# Editing an antibody Fv against Dictyostelium autophagy-related protein 8

The starting design was an antibody Fv modelled against autophagy-related protein 8 from Dictyostelium discoideum, which it met mostly through its heavy-chain loops. All structures and binding outcomes here were computed, and none was measured.

Target sequence: MVHVSSFKNDHPLDKRREVAERIRSKYLDRIPVIVEKAPRSDAPDIDKKKYLVPADITVGKFVYEIRKHMTKVSAEKAIYLFVNNTIPPTAALISQIYERYKDEDGFLYITYSGENTFG

Starting design: VH: QVQLVQSGAEVKKPGASVKVSCKASGYTYDPAENNWVRQAPRQGLEWMGMISLDTRLIRYAQKFKDRVTMTRDTSTSTVYMELSSLRSEDTAVYYCARLEIEFDDSDYREYWGQGTLVTVSS VL: DIVMTQTPLSLSVTPGQPASISCRSSESFKSRGHYGDFYWYLHKPGQPPQLLIYLVSNRYSGVPDRFSGSGSGTDFTLKISRVEAEDVGVYYCMQEFKGLLTFGGGTKVEIK

Computed backbone of the complex, before any changes:
């Protein structure tokens, strides 16, 4: 079963590359990240899906920032992030994740779910 | 909605320093850049520099680099611009502006403070 | 150092007539794969500057469609298709390059 980003479906590759190149040239200290809910997840929606993430923060800190954009999340509800279908280490820097997993268009795609398995 | 509130007007003597504050209300800690722009009487707009609210990246316009210091206090959502060795030509209205870091054309957001008059006179 | 030259320095316009303001950069700003990092602002006395146009040609939220921006390379233009009394003020172009901002000298627009 192939997961395809809604952002990729809505925007042609050449447009996505152009945007990512502009962002990277303009904001040297930031990583362009697309955050989307996993298919069929019952996790809350977020009110912000497009992030320019400081290159020097950890995955764990970024999870905290994503939770701020959820409208109905209880403190005990677990939220899991997935990059390339795996849960990245919470102590890894976003810049490290970007260099390893960035898309051909120059964005980093992260999926969130209320379940610890992708799919 | 973000609102930027600047400190009140100041009167200073030549050679003194001034520190202008800019506080965001409704701030959510989203990545943003705070710019300082001034306008002297009968002059155009002049960019002074920028401080990033979340990374501490700072850039100063070449004209001001030796006299300006920009700082932030994240606990109060406040940024500061300090200009030293004031001269009469530094009399101006000083504006802070927050640019939310733009991802694409549809998400561009920019907010301005009300301005702070700084008068430098003997 | 980048110089932004605006012309004209001032305009006096009959209400309902068009206006055009030009801005020229001393050097072309091209990022690989990008066009234009140009902005247009309107500044009225006693108010903060108002963003009109960002990234060469995009109207900022709430800006009437009588305002349009265009240009490439070193030459950029703001047009007002029908000037209204509320459009009075000083217009500035601004260029961003590698995080550094440069304003043009301004164009004062008045109503005849």
């Amino acid at each position: 079963m192939v997961h395809v980003s809604s952002f990729k479906n809505d925007h042609p590759l050449d447009k996505r590359r152009e945007v990512a190149e502009r962002i990277r040239s303009k904001y040297l200290d930031r990583i362009p990240v697309i955050v989307e809910k996993a298919p069929r997840s019952d996790a809350p929606d977020i009110d912000k899906k497009k992030y320019l993430v400081p290159a020097d923060i950890t995955v764990g800190k970024f999870v905290y920032e994503i939770r701020k954009h959820m409208t109905k999340v209880s403190a005990e509800k677990a939220i899991y992030l997935f990059v390339n279908n795996t849960i990245p280490p919470t102590a890894a820097l976003i810049s490290q994740i970007y260099e390893r997993y960035k898309d051909e268009d120059g964005f980093l795609y992260i999926t969130y779910s209320g379940e610890n398995t992708f799919g | 909605q973000v609102q930027l509130v600047q400190s009140g007007a100041e009167v200073k003597k030549p050679g003194a320093s001034v520190k202008v504050s800019c506080k965001a209300s409704g701030y959510t800690y989203d990545p943003a850049e705070n710019n300082w722009v001034r306008q002297a009487p009968r002059q155009g707009l002049e960019w002074m520099g920028m401080i990033s609210l979340d990374t501490r990246l700072i850039r100063y316009a070449q004209k001001f680099k030796d006299r300006v210091t920009m700082t932030r206090d994240t606990s109060t959502s406040t940024v500061y611009m300090e200009l030293s060795s004031l001269r009469s030509e530094d009399t101006a209205v000083y504006y802070c502006a927050r640019l939310e870091i733009e991802f694409d054309d549809s998400d561009y957001r920019e907010y301005w403070g009300q301005g702070t008059l700084v008068t430098v006179s003997s | 150092d980048i110089v932004m030259t605006q012309t004209p320095l001032s305009l006096s316009v009959t209400p309902g007539q068009p206006a055009s303001i030009s801005c020229r950069s001393s050097e072309s700003f091209k990022s690989r794969g990008h066009y234009g990092d140009f902005y247009w602002y309107l500044h009225k006395p006693g108010q903060p500057p108002q963003l009109l146009i960002y990234l060469v040609s995009n109207r900022y939220s709430g800006v009437p469609d009588r305002f349009s921006g265009s240009g490439s390379g070193t030459d950029f233009t703001l047009k007002i298709s029908r000037v209204e009394a509320e459009d009075v003020g000083v217009y500035y172009c601004m260029q961003e390059f590698k995080g550094l901002l440069t304003f043009g000298g301004g164009t004062k627009v008045e109503i005849k």

Numbering is sequential along each chain, and binder residues are marked heavy or light. From CDR-H3, heavy F103 lay against target I23, P32, I34, K50, Y51, L52 and F107, a largely hydrophobic pocket. Beside it, heavy I101 rested on target Y27, R30 and L52, and heavy D104 paired with target K50.

In CDR-H2, heavy S52 and D54 held target R30 by a hydrogen bond and a salt bridge, while heavy T55 and L57 met target D29. In CDR-H1, heavy D30 paired with target K48 and heavy E33 touched target Y27. Light Y39 and E96 both reached target K26.

## Heavy D54V/F103V

Heavy D54V/F103V was flagged for a possible loss of affinity against the starting design, which remained the running best. The variant could not be placed reliably on the target, so its contacts are unknown.

Valine cannot reproduce the salt bridge from heavy D54 to target R30, and it offers the pocket much less surface than the ring of heavy F103. Either edit could have been responsible.

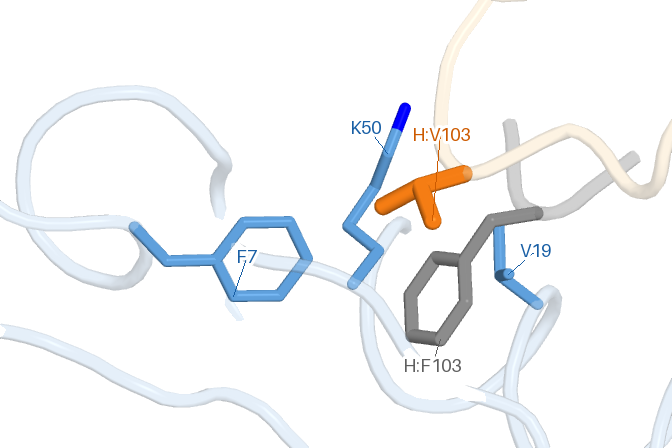
Heavy F103V near target F7, V19 and K50, with the old binder laid onto the new pose, the old side chain gray, the new one orange and target residues blue. Here and below, any dashes link polar atoms that lie close in one sampled model; the text follows the consensus of the predictions, so the two can differ.

## Heavy L57F / light E96S

Heavy L57F with light E96S behaved in the prediction as a greatly improved binder and became the running best.

Leucine at heavy 57 had touched only target D29, whereas the broader phenylalanine also covered target L28. Light E96 had lain against target K26, which the serine hardly reached. That lysine now formed a salt bridge with heavy E102. Backbone hydrogen bonds also appeared from heavy E102 to target Y27 and from heavy F103 to target R22, although heavy F103 left target P32. Both the added nonpolar contact and the rearranged polar network may have helped, but the edits were not tested separately.

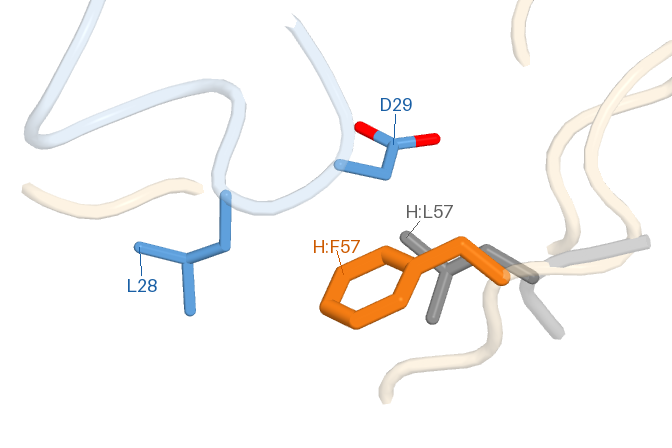
Heavy L57F beside target L28 and D29.

## Light F29L/H34G

Light F29L/H34G yielded a binder predicted to grip slightly less firmly than the running best, and it was dropped.

Neither side chain at light 29 made a lasting target contact. Light H34 had rested on target E18 and E21 and hydrogen-bonded to the backbone of the former, while glycine only grazed target R22 and S25. Heavy E102 lost its bonds to target K26 and Y27 and gained one to target R22. A smaller hydrophobic residue together with a flexible glycine may have loosened CDR-L1.

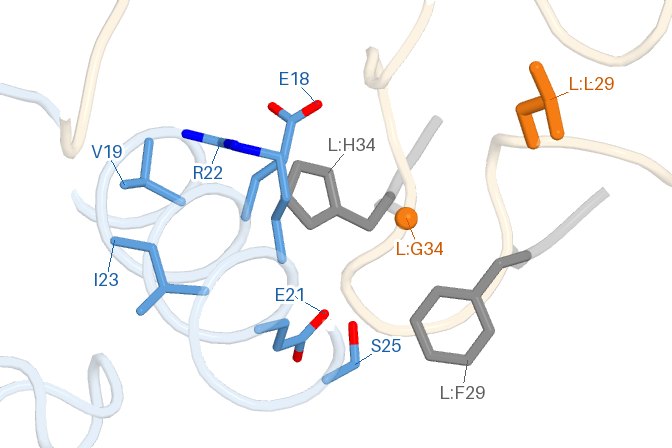
Light F29L/H34G with target E18, V19, E21, R22, I23 and S25.

## Light H34G

Modelled alone, light H34G appeared to leave binding about the same, and it was not kept.

Glycine gave up the histidine's contacts with target E18 and E21, and heavy E102 again let go of target K26 and Y27. Possibly in compensation, heavy R59 reached target L28 and the backbone of K26. The preceding small loss may therefore have come from light F29L or from the pairing.

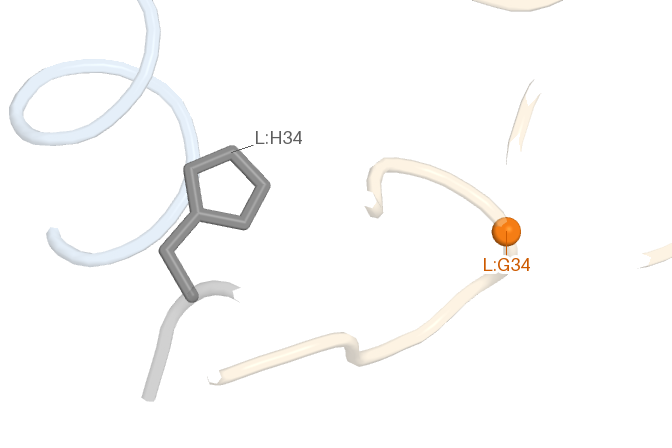
Light H34G, with the old binder overlaid on the new pose and no target residue near enough to draw.

## Heavy E102R / light R32K

Heavy E102R with light R32K raised a flag for weaker predicted affinity and was discarded.

Heavy E102 had bridged to target R22 and K26. In a shifted pose, the arginine lay instead near target K50, a like charge. Light K32 did not maintain the old contact with target E21, and heavy S52 and D54 released target R30. Charge reversal against this basic surface is the likelier cause, though the edits came together.

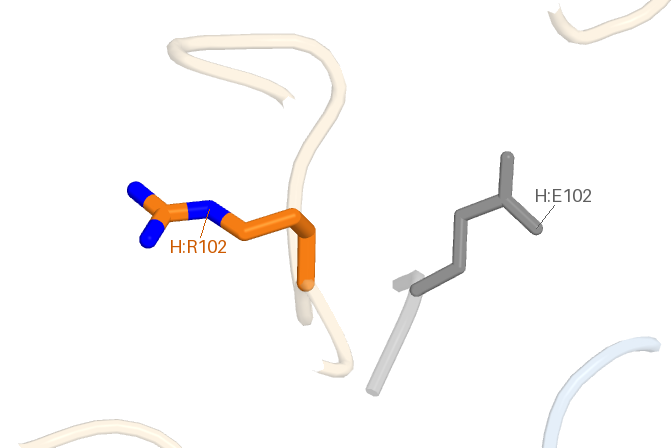
Heavy E102R, with the old binder laid onto the new pose and no target residue within drawing range.

## Heavy T55R

Heavy T55R behaved as a severely compromised binder in the prediction, so the threonine stayed.

Heavy T55 had hydrogen-bonded to target D29 and sat against target P54. With arginine, no dependable pose emerged. A long cation may be unwelcome in a loop that held target R30, but there are no contacts to confirm that.

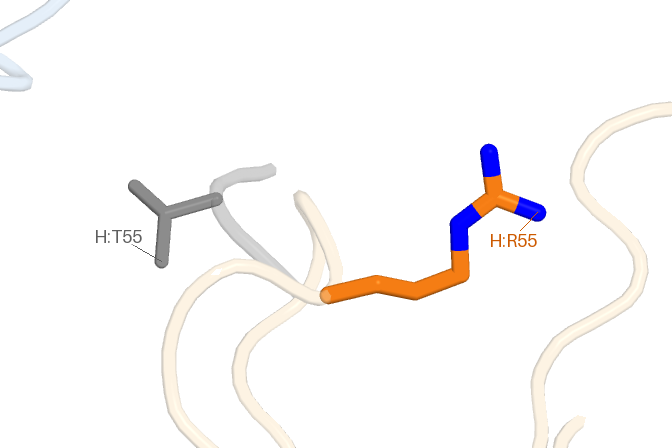
Heavy T55R, with the old binder superposed on the new pose and no target residue close enough to show.

## Heavy F57R / light R32Y

Heavy F57R with light R32Y gave a binder expected to grip about as firmly as the running best, which stood.

Arginine at heavy 57 still covered target L28 and D29, adding a salt bridge to the aspartate and a hydrogen bond to the backbone of target K26. Tyrosine at light 32 exchanged target E21 for E18 and R22, while heavy F103 lost target Y51. Surface polar bonds often barely repay the cost of displacing water, which could explain the lack of gain.

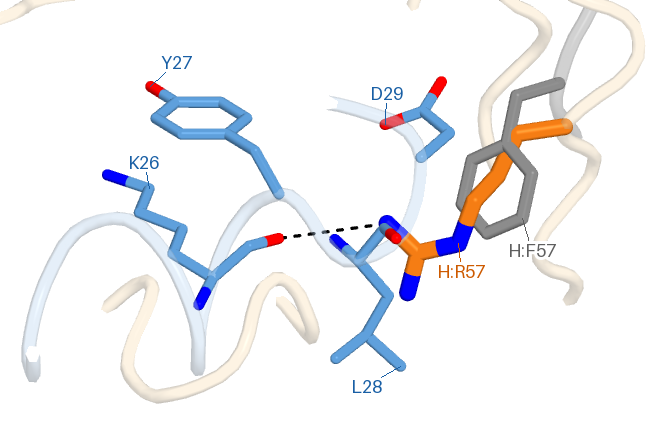
Heavy F57R beside target K26, Y27, L28 and D29.

## Heavy F103W / light H34G

The model of heavy F103W with light H34G suggested essentially unchanged binding, and neither edit was carried forward.

Tryptophan kept target I23, K50, Y51 and F107 but lacked the phenylalanine's contacts with target F7, I34 and L52. Light G34 only brushed target E18. The salt bridge from heavy D104 to target K50 gave way, while heavy D30 and E33 paired with target K48 and R30, respectively. The pocket seemed to tolerate a larger aromatic ring without rewarding it.

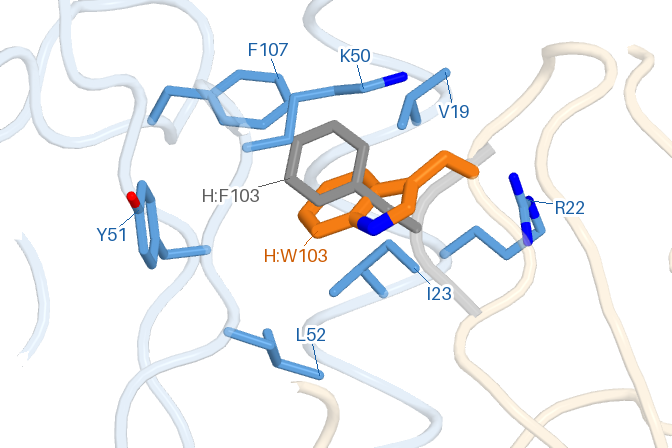
Heavy F103W among target V19, R22, I23, K50, Y51, L52 and F107.

## Heavy S52D/T55Q / light F29N

Heavy S52D/T55Q with light F29N registered as roughly neutral for predicted affinity and was not adopted.

Aspartate at heavy 52 turned the hydrogen bond with target R30 into a salt bridge. Glutamine at heavy 55 lost target D29 and P54, and light 29 stayed out of steady contact. The pose moved, taking heavy F57 off target L28 and D29 and bringing heavy Y27 onto target K68 and H69. These gains and losses may have cancelled.

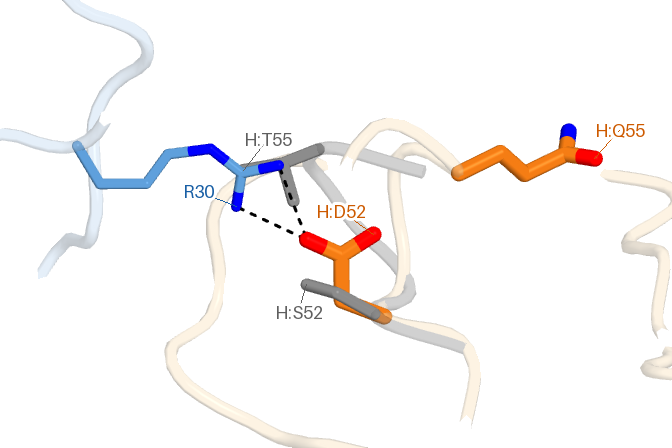
Heavy S52D/T55Q near target R30, with the old binder laid onto the new pose.

## Light H34M

Light H34M behaved computationally as an equivalent binder, leaving the running best in place.

Methionine lost the hydrogen bond to the backbone of target E18 but lay along target E18, E21 and R22. Together with the glycine result, this suggests that the histidine's bond contributed little.

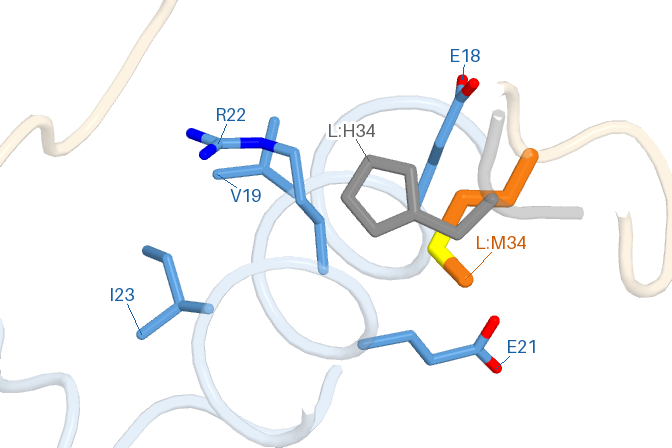
Light H34M with target E18, V19, E21, R22 and I23.

## Heavy T55W/E102M / light H34Y

Heavy T55W/E102M with light H34Y yielded a binder predicted to grip slightly more firmly, and it became the running best.

The pose shifted. Where threonine had met target D29 and P54, heavy W55 spread over target V53, P54, I57 and E65 and hydrogen-bonded to the backbone of target L52. Heavy M102 gave up the salt bridges to target R22 and K26 and only skimmed target V19 and I23. Light Y34 left target E18 and E21 for K26.

Heavy S52 and D54 released target R30, while heavy Y29 settled on target D47 and K48. Burial of the indole may have offset the lost charge pairs, but no single edit can be credited.

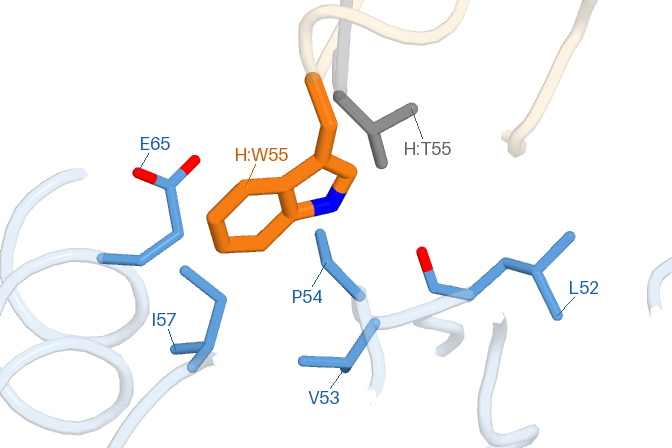
Heavy T55W against target L52, V53, P54, I57 and E65, with the old binder overlaid on the new pose.

## Light R32K

As modelled, light R32K appeared to leave binding unaffected, and it was not retained.

Light R32 had formed a salt bridge with target E21 in the new pose, whereas lysine found no regular partner. Elsewhere, heavy D107 paired with target K50, and heavy W55 lost its bond to target L52. The bridge from light 32 seemed dispensable.

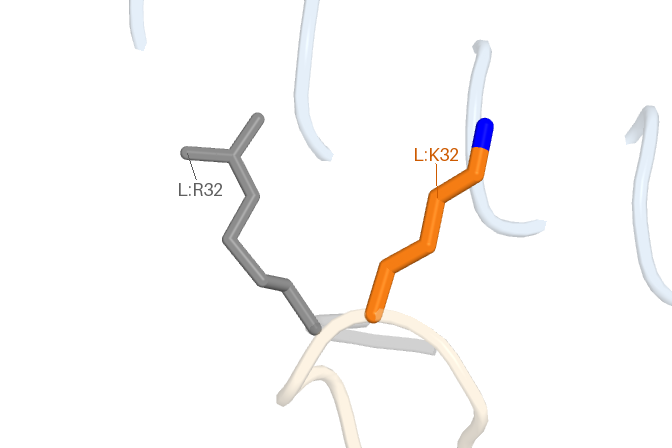
Light R32K, with the old binder laid onto the new pose and no target residue near enough to draw.

## Heavy M102R

Heavy M102R was flagged for a large loss of predicted affinity, so methionine was kept.

The faint contacts with target V19 and I23 were replaced by a backbone hydrogen bond to target R22, with no salt bridge for the new charge. Heavy Y29 came off target K48, and heavy F57 off target P54. Both variants with arginine here fared worse, and this one isolated the edit. Since glutamate and methionine were accepted, repulsion from the target's nearby basic residues is a reasonable inference.

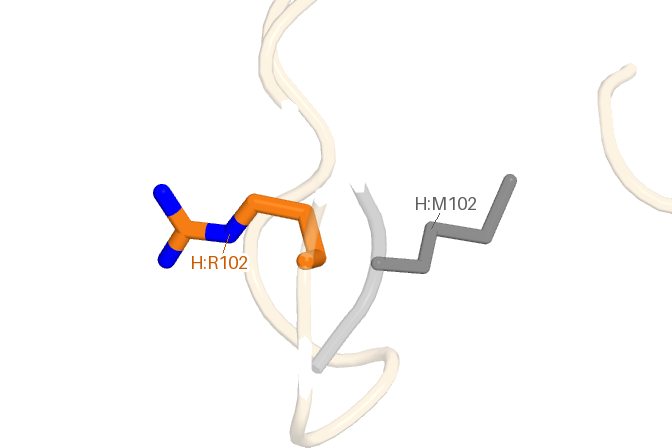
Heavy M102R, with no target residue close enough to be drawn.

## Light R32N

Light R32N behaved as a slightly improved binder in the prediction and became the running best.

Asparagine surrendered the salt bridge to target E21 and made no persistent contact of its own. Lysine had lost the same bridge without benefit, so the contacts do not explain this small gain.

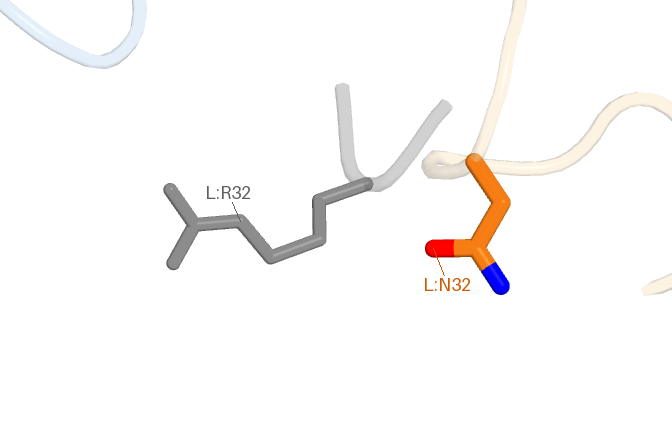
Light R32N, with the old binder superposed on the new pose and no target residue within drawing range.

## Heavy W55T / light N32K

Heavy W55T with light N32K produced a binder expected to hold about as firmly as the running best, which was retained.

Heavy W55 had covered target V53, P54, I57, F62 and E65 and bonded to the backbone of target L52. Threonine returned to target D29 and P54, while light K32 scarcely reached target E21 and S25. As the pose shifted, heavy S52 and D54 recovered target R30, and heavy Y29 left target D47 and K48. CDR-H2 thus seemed to have alternative seatings of similar merit.

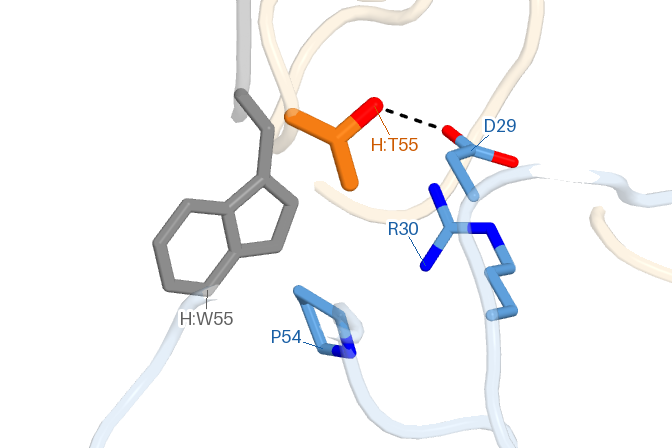
Heavy W55T near target D29, R30 and P54, with the old binder laid onto the new pose.

## The final design

The overall best carried heavy T55W/L57F/E102M and light R32N/H34Y/E96S. It was predicted to bind far better than the start, with moderate confidence in the modelled interface. The largest step came from heavy L57F with light E96S.

Final design: VH: QVQLVQSGAEVKKPGASVKVSCKASGYTYDPAENNWVRQAPRQGLEWMGMISLDWRFIRYAQKFKDRVTMTRDTSTSTVYMELSSLRSEDTAVYYCARLEIMFDDSDYREYWGQGTLVTVSS VL: DIVMTQTPLSLSVTPGQPASISCRSSESFKSNGYYGDFYWYLHKPGQPPQLLIYLVSNRYSGVPDRFSGSGSGTDFTLKISRVEAEDVGVYYCMQSFKGLLTFGGGTKVEIK

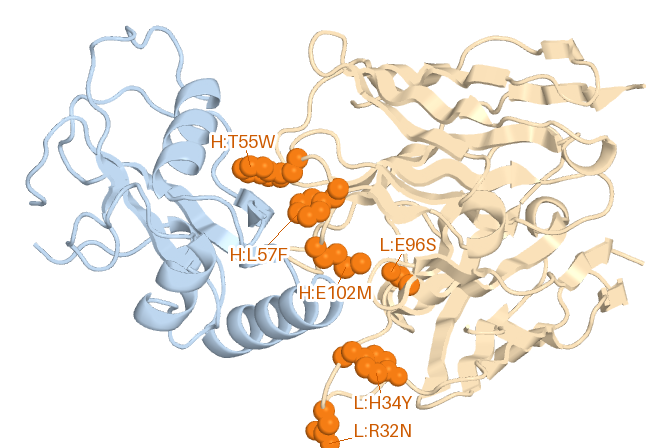
The whole final complex, with the target pale blue, the binder pale orange and side chains that differ from the start as orange spheres.

## What this target wants from a binder

The predictions favored a hydrophobic center. That meant an aromatic ring at heavy 103 against target I23, P32, I34, K50 and F107, with heavy I101 alongside on target Y27 and L52. Phenylalanine sufficed, tryptophan was tolerated, and valine appeared only in a poorer double variant.

In CDR-H2, the favored design placed heavy W55 on the patch around target V53, I57 and F62, and heavy F57 on target R30 and P54. Threonine at heavy 55 and arginine at heavy 57 were each workable in combination with another edit.

Acidic and polar partners met the basic rim. Heavy E33 paired with target R30, heavy D54 with target K48, and light D37 and S96 with target K26. Light 32 and 34 were permissive, with a slight preference for asparagine at light 32.

Above all, the predictions argued against arginine at heavy 55 or heavy 102, either of which alone caused a large computed loss of binding. They favored an uncharged side chain at heavy 55 and an acidic or neutral one at heavy 102.